# Side-chain swaps in a minibinder against a bacterial divalent cation tolerance protein

The target was a bacterial divalent cation tolerance protein.

Target sequence: MTDTLIVLTNLPDAATADALAARLVEARLVACVNILAPCRSVYRWQGAVERAEEIPLLMKTTAERYPALEAAIREQHPYELPEIVAVPVMRGLPAYLDWVAAETALAPTDGAPPPSAK

Starting binder: GRARRRRREAYLRRVARRMLREMLRRGKSEAEAVRVGERYLEEYGYEVVPDDEEPEEPHPRRAILTRSEFRFAVRELRRLYREARRAAQ

Computed backbone of the complex, before any changes:
Amino acid sequence: MTDTLIVLTNLPDAATADALAARLVEARLVACVNILAPCRSVYRWQGAVERAEEIPLLMKTTAERYPALEAAIREQHPYELPEIVAVPVMRGLPAYLDWVAAETALAPTDGAPPPSAK
Amino acid sequence: GRARRRRREAYLRRVARRMLREMLRRGKSEAEAVRVGERYLEEYGYEVVPDDEEPEEPHPRRAILTRSEFRFAVRELRRLYREARRAAQ
Repeated sequence: MTDTLIVLTNLPDAATADALAARLVEARLVACVNILAPCRSVYRWQGAVERAEEIPLLMKTTAERYPALEAAIREQHPYELPEIVAVPVMRGLPAYLDWVAAETALAPTDGAPPPSAK
Repeated sequence: GRARRRRREAYLRRVARRMLREMLRRGKSEAEAVRVGERYLEEYGYEVVPDDEEPEEPHPRRAILTRSEFRFAVRELRRLYREARRAAQ
């Protein structure tokens, strides 16, 4: 078990997804955001099955940063009850997991770039 | 009831703050900021419904405002924008 979390939320459109992703990275609440392809959401609401198109965000952060990340997403998300769920990362490339921790650290750090993907 | 009213007001103030944040990031003038603010609510995924269709519970996948709530959020946005502009002078 690592300290790293994958956090998921869904947004109603690409512009909203881009803006939120940029802010979360700039605030060092996440090391990285993957803005995924649009998805179709199917869900029950007040007894009926509804459908929506959404843009999933896949975020990498740490357990330490998660409470602040959740608050920031709630503050900036257009939905009143946004989907915000976290999944623990069981294993990962150690240098990559270290990079995630460094980029989300609360105090200033060396800020080493991620190990290069070649 | 009263808990629902408080929940909705908190949400509407978050909507207004989000809109202000977007407007300031883009460096809008006062006139442009007002136009963008109103467009922002309509263009960025908010759905405006008649007042008699107010949701009883928070919707988990739609950003729903009633007509009256839309007007409230725009007024709040204008107030916050003017305060932010004055503080920057």

Nothing was measured in a lab: the structures were computed, and each effect was judged from the predicted interface.

## 1. R18M

With R18M, predicted binding was weaker. In the binder's first helix, R18 had hydrogen-bonded to target T16 and the Q76 backbone while resting against Q76 and P78. Methionine only grazed Q76, probably because it lacks arginine's reach and hydrogen-bond donors. The starting binder remained the working design.

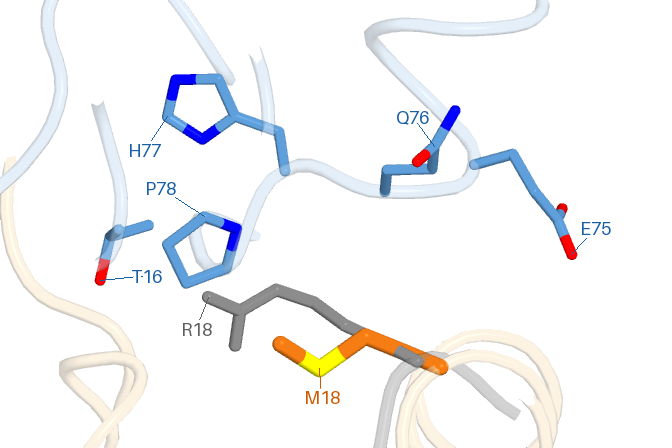
R18M near target T16, Q76 and P78, with the old side chain gray, the new one orange and target residues blue. The close-ups each come from a single predicted structure, whose polar contacts are dashed; the description keeps to bonds found in a majority of the models.

## 2. E54L and R61H

Together, these loop swaps were expected to enhance affinity. Binder position 54 made no steady target contact either way. Histidine 61 gave up arginine's salt bridges to target E54 and E83, but hydrogen-bonded to E54 and kept both the Y43 packing and the backbone bond to Y79. Binder R62 gained a salt bridge to target E50. A compact polar ring may fit here well, though neither swap was tested alone. Both entered the working design.

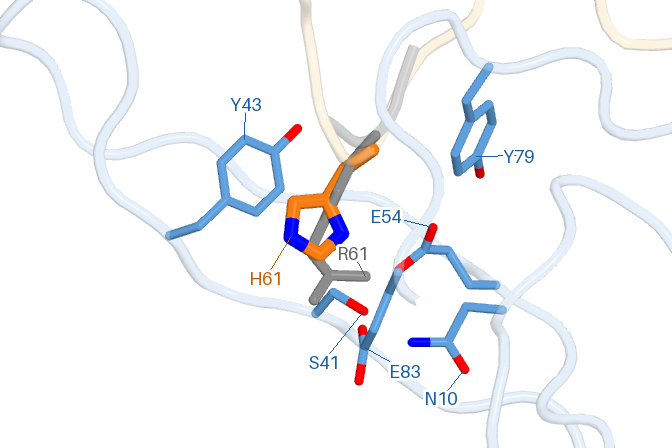
R61H among target S41, Y43, E54, Y79 and E83.

## 3. E56G and P60T

This variant ranked far worse and was dropped. No reliable pose was found. Binder E56 had made a backbone hydrogen bond to target Q46, and P60 had nestled against target W45 and L81. Adding glycine and removing proline could each loosen the loop.

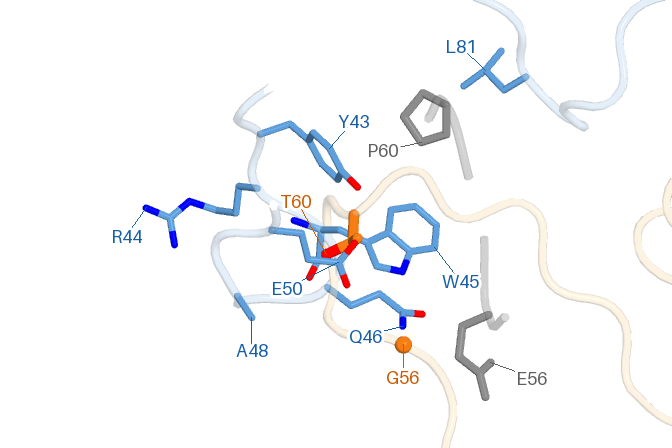
E56G and P60T overlaid on the earlier pose, near target W45, Q46 and L81.

## 4. Y44H

Y44H was predicted to be harmless, but brought no gain and was not kept. In the binder's third helix, tyrosine had only brushed target D13, T16 and P78. Histidine settled against T16 while first-helix contacts reshuffled, suggesting that this peripheral site accepts either ring.

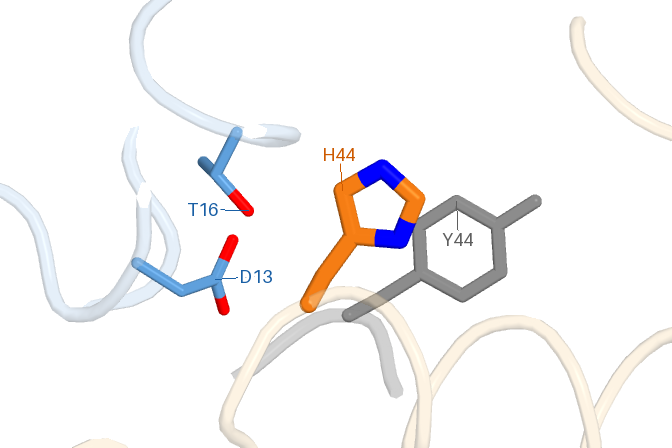
Y44H beside target D13 and T16.

## 5. Y46N and P55T

The pair was predicted to bind worse and was set aside. Binder Y46 had leaned on target P78, a contact the smaller asparagine lost. Threonine 55 lay more firmly against target W45 than proline had, but binder R18 lost its bond to the target Q76 backbone. Losing the ring against P78 was a plausible cost, though not an isolated one.

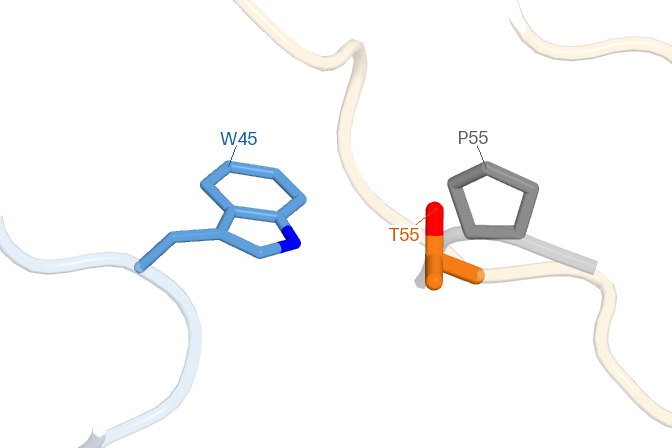
P55T next to target W45.

## 6. E22M and A63I

Predicted binding was much weaker with these swaps, and neither was retained. In the first helix, methionine lost E22's salt bridge to target R23. Isoleucine 63, in the binder's second strand, touched target P78 and Y79 as alanine had, but binder Y46 came away from P78. The branched side chain may have crowded this spot, although the pair could not separate the two effects.

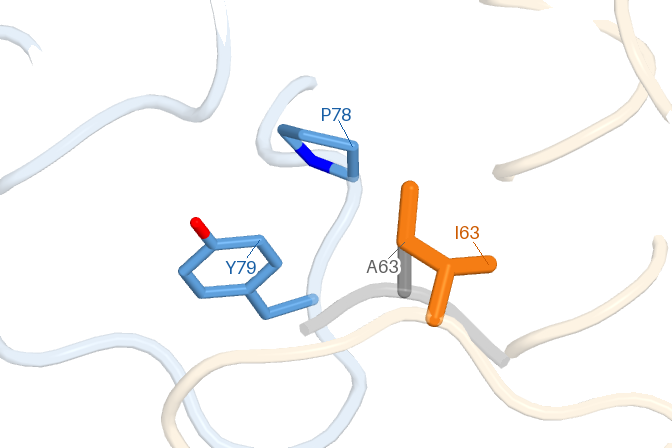
A63I against target P78 and Y79.

## 7. G45E

G45E was expected to reduce affinity, so glycine stayed. This binder loop residue had skimmed target P12 and D13. Glutamate added a hydrogen bond to target T16 and packing against P78, so the contacts did not explain the decline. Perhaps the loop needed glycine's backbone freedom.

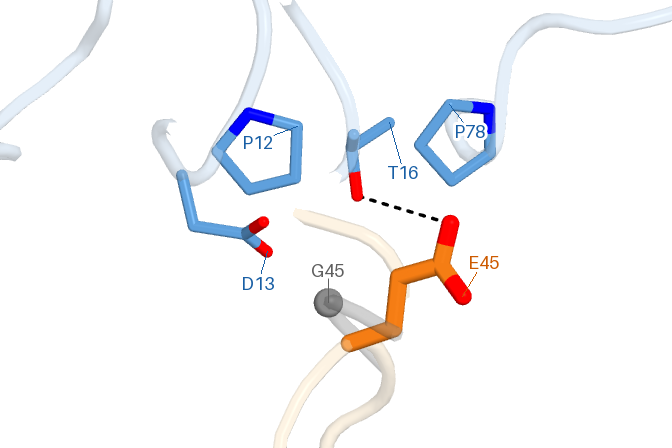
G45E near target P12, D13, T16 and P78.

## 8. E22A

On its own, E22A left predicted binding about the same and was not adopted. The salt bridge to target R23 vanished, and binder R21 shifted from R23 toward target E75. That bridge appeared dispensable, which pointed suspicion at A63I in variant 6.

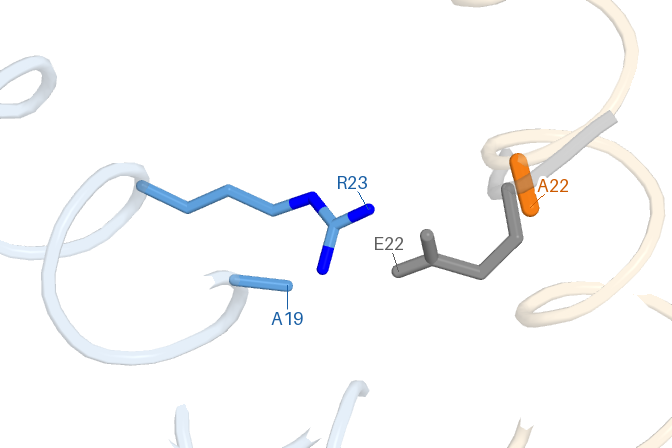
E22A opposite target A19 and R23.

## 9. P58Y

P58Y ranked far worse and was discarded. Tyrosine touched target E80 and L81 just as proline had, but binder P60 lost target L81 and binder R62 lost its bridge to target E50. The bulkier, less constrained residue probably disturbed the rest of the loop.

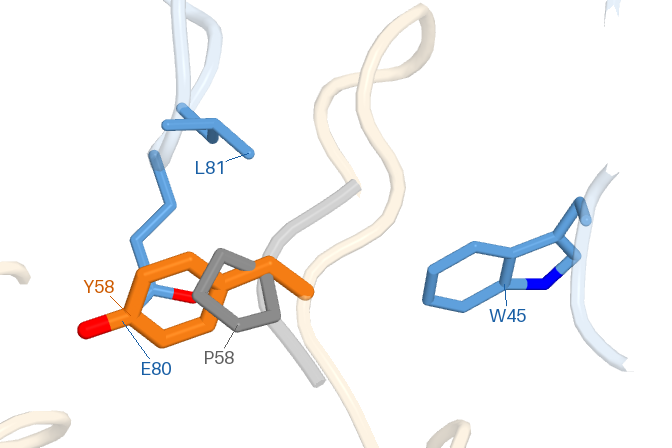
P58Y beside target W45, E80 and L81.

## 10. R14L and E22F

This combination was predicted to be harmful and went no further. In the first helix, leucine removed the like-charge pairing of binder R14 with target R74 and lay against target E75. Phenylalanine 22 made no steady contact. Binder R18 traded its backbone partners and left target P78. Since the E22 bridge had seemed dispensable, R14L was the likelier cause, though phenylalanine's bulk could also have mattered.

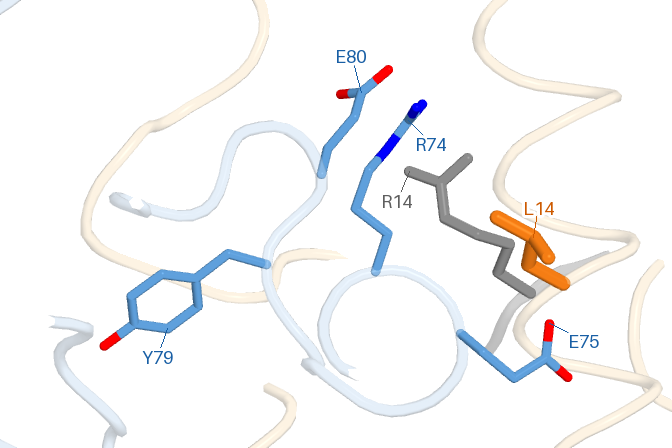
R14L with target R74, E75, Y79 and E80.

## 11. E22V

Valine at binder position 22 made little difference to predicted affinity, and the working design stayed unchanged. Like alanine, it lost the bridge to target R23 and found no other partner. Binder R21 again left R23, so relief from that repulsion may have offset the loss.

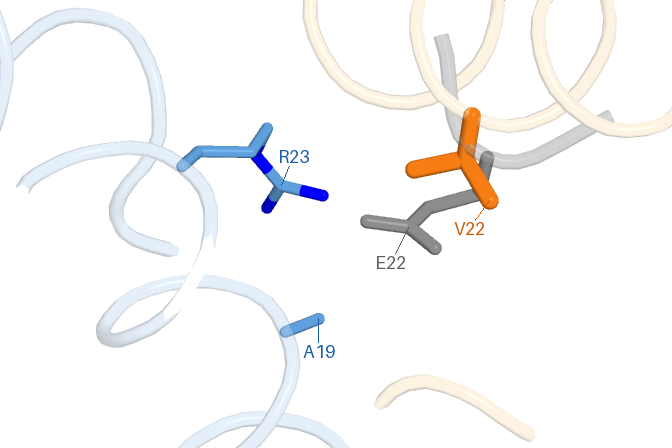
E22V opposite target A19 and R23.

## 12. Y11R and Y44N

These swaps ranked worse and were not carried forward. Arginine 11, in the first helix, kept tyrosine's hydrogen bond to the target P78 backbone but lost its packing against Y79 and E80. Asparagine 44 stayed at the fringe, much like tyrosine. The missing ring at 11 was the more likely cost, though it was not tested separately.

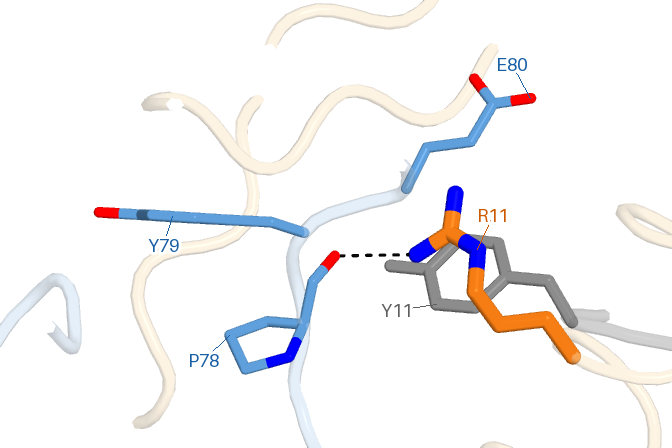
Y11R near target P78, Y79 and E80, with the old binder overlaid on the new pose.

## 13. E57P

With E57P, predicted binding was stronger, and the swap joined the working design. Proline kept glutamate's packing against target W45 and added a backbone hydrogen bond to it. Binder L54 gained a backbone bond to target Q46, and binder I64 reached W45. Proline's rigidity probably held the loop in a shape suited to this surface.

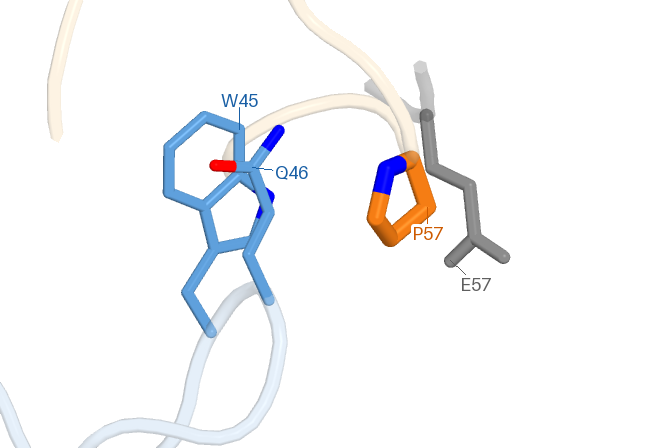
E57P beside target W45 and Q46.

## 14. R35E and G45T

The variant was predicted to bind worse, so both swaps were dropped. Position 35, in the binder's second helix, had no steady target contact before or after. Threonine 45 reached target P78, but binder L54 and H59 lost backbone bonds to target Q46 and L81, and binder I64 left W45. This echoed G45E in suggesting a preference for glycine, although R35E may have contributed.

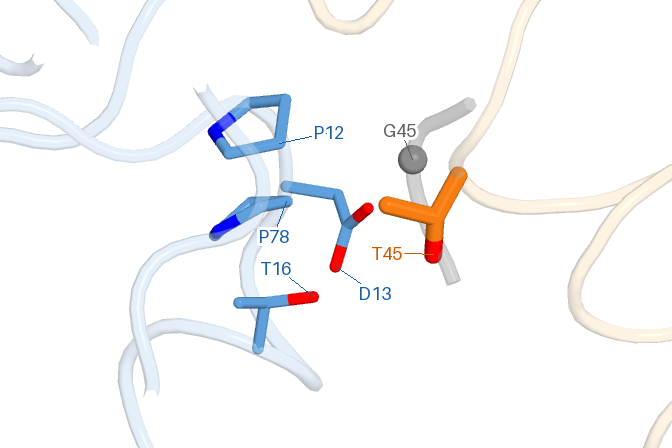
G45T near target P12, D13, T16 and P78.

## 15. R62E

Reversing the charge with R62E was expected to reduce affinity sharply, and arginine was kept. The variant could not be placed on the target with confidence. In the binder's loop, R62 had formed a salt bridge with target E50, so glutamate presumably turned attraction into repulsion.

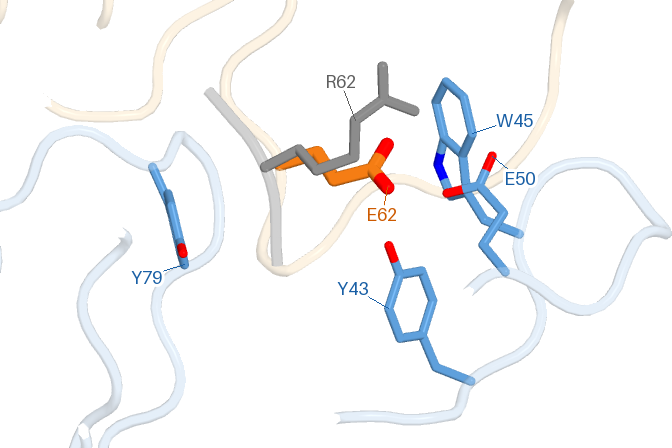
R62E overlaid on the earlier pose, near target Y43, W45, E50 and Y79.

## 16. R14F

R14F ranked far worse and was not taken up. Phenylalanine escaped the like charge of target R74 and lay against Q76, but binder Y11 lost its hold on target P78, Y79 and E80. The helix appeared to have shifted. As with R14L, a hydrophobic replacement seemed to disturb neighboring contacts.

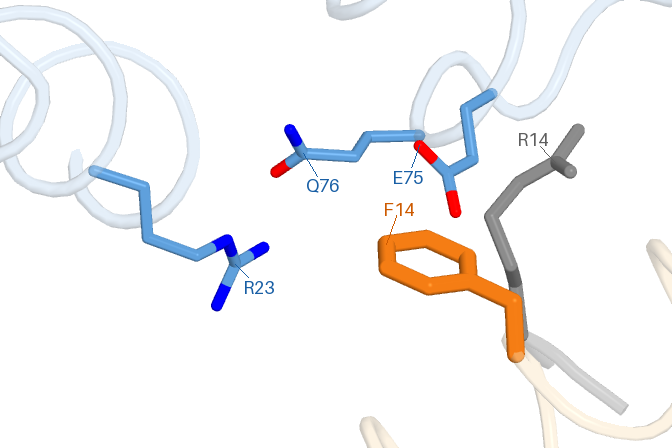
R14F near target R23, E75 and Q76, with the old binder overlaid on the new pose.

## The resulting design

The best design was variant 13, carrying E54L, E57P and R61H. It ranked far better than the start, with a confidently predicted interface.

Final binder: GRARRRRREAYLRRVARRMLREMLRRGKSEAEAVRVGERYLEEYGYEVVPDDELPEPPHPHRAILTRSEFRFAVRELRRLYREARRAAQ

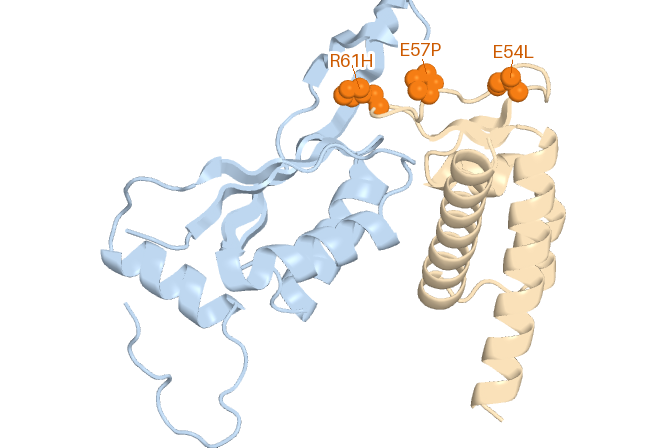
The whole complex, with the target pale blue, the binder pale orange and the changed side chains as orange spheres.

## What this target wants

The predictions favored a helix and a firm loop meeting around target P78 to L81. On the binder's helix, they favored a long hydrogen-bond donor at R18, arginine rather than a hydrophobic residue at 14, and probably an aromatic ring at Y11. Position 22 tolerated alanine or valine.

In the binder's loop, they favored proline at 57 against target W45, proline at 58 against E80 and L81, and a positive R62 facing E50. Evidence from paired swaps also supported H61 near target Y43 and E54, P60, a small A63 and an aromatic Y46 against target P78.

The changes to avoid, by these predictions, were loosening the loop, adding bulk at 58 or probably 63, replacing G45, and placing a negative charge at 62. Extra contacts or the removal of an apparent repulsion did not reliably improve predicted binding.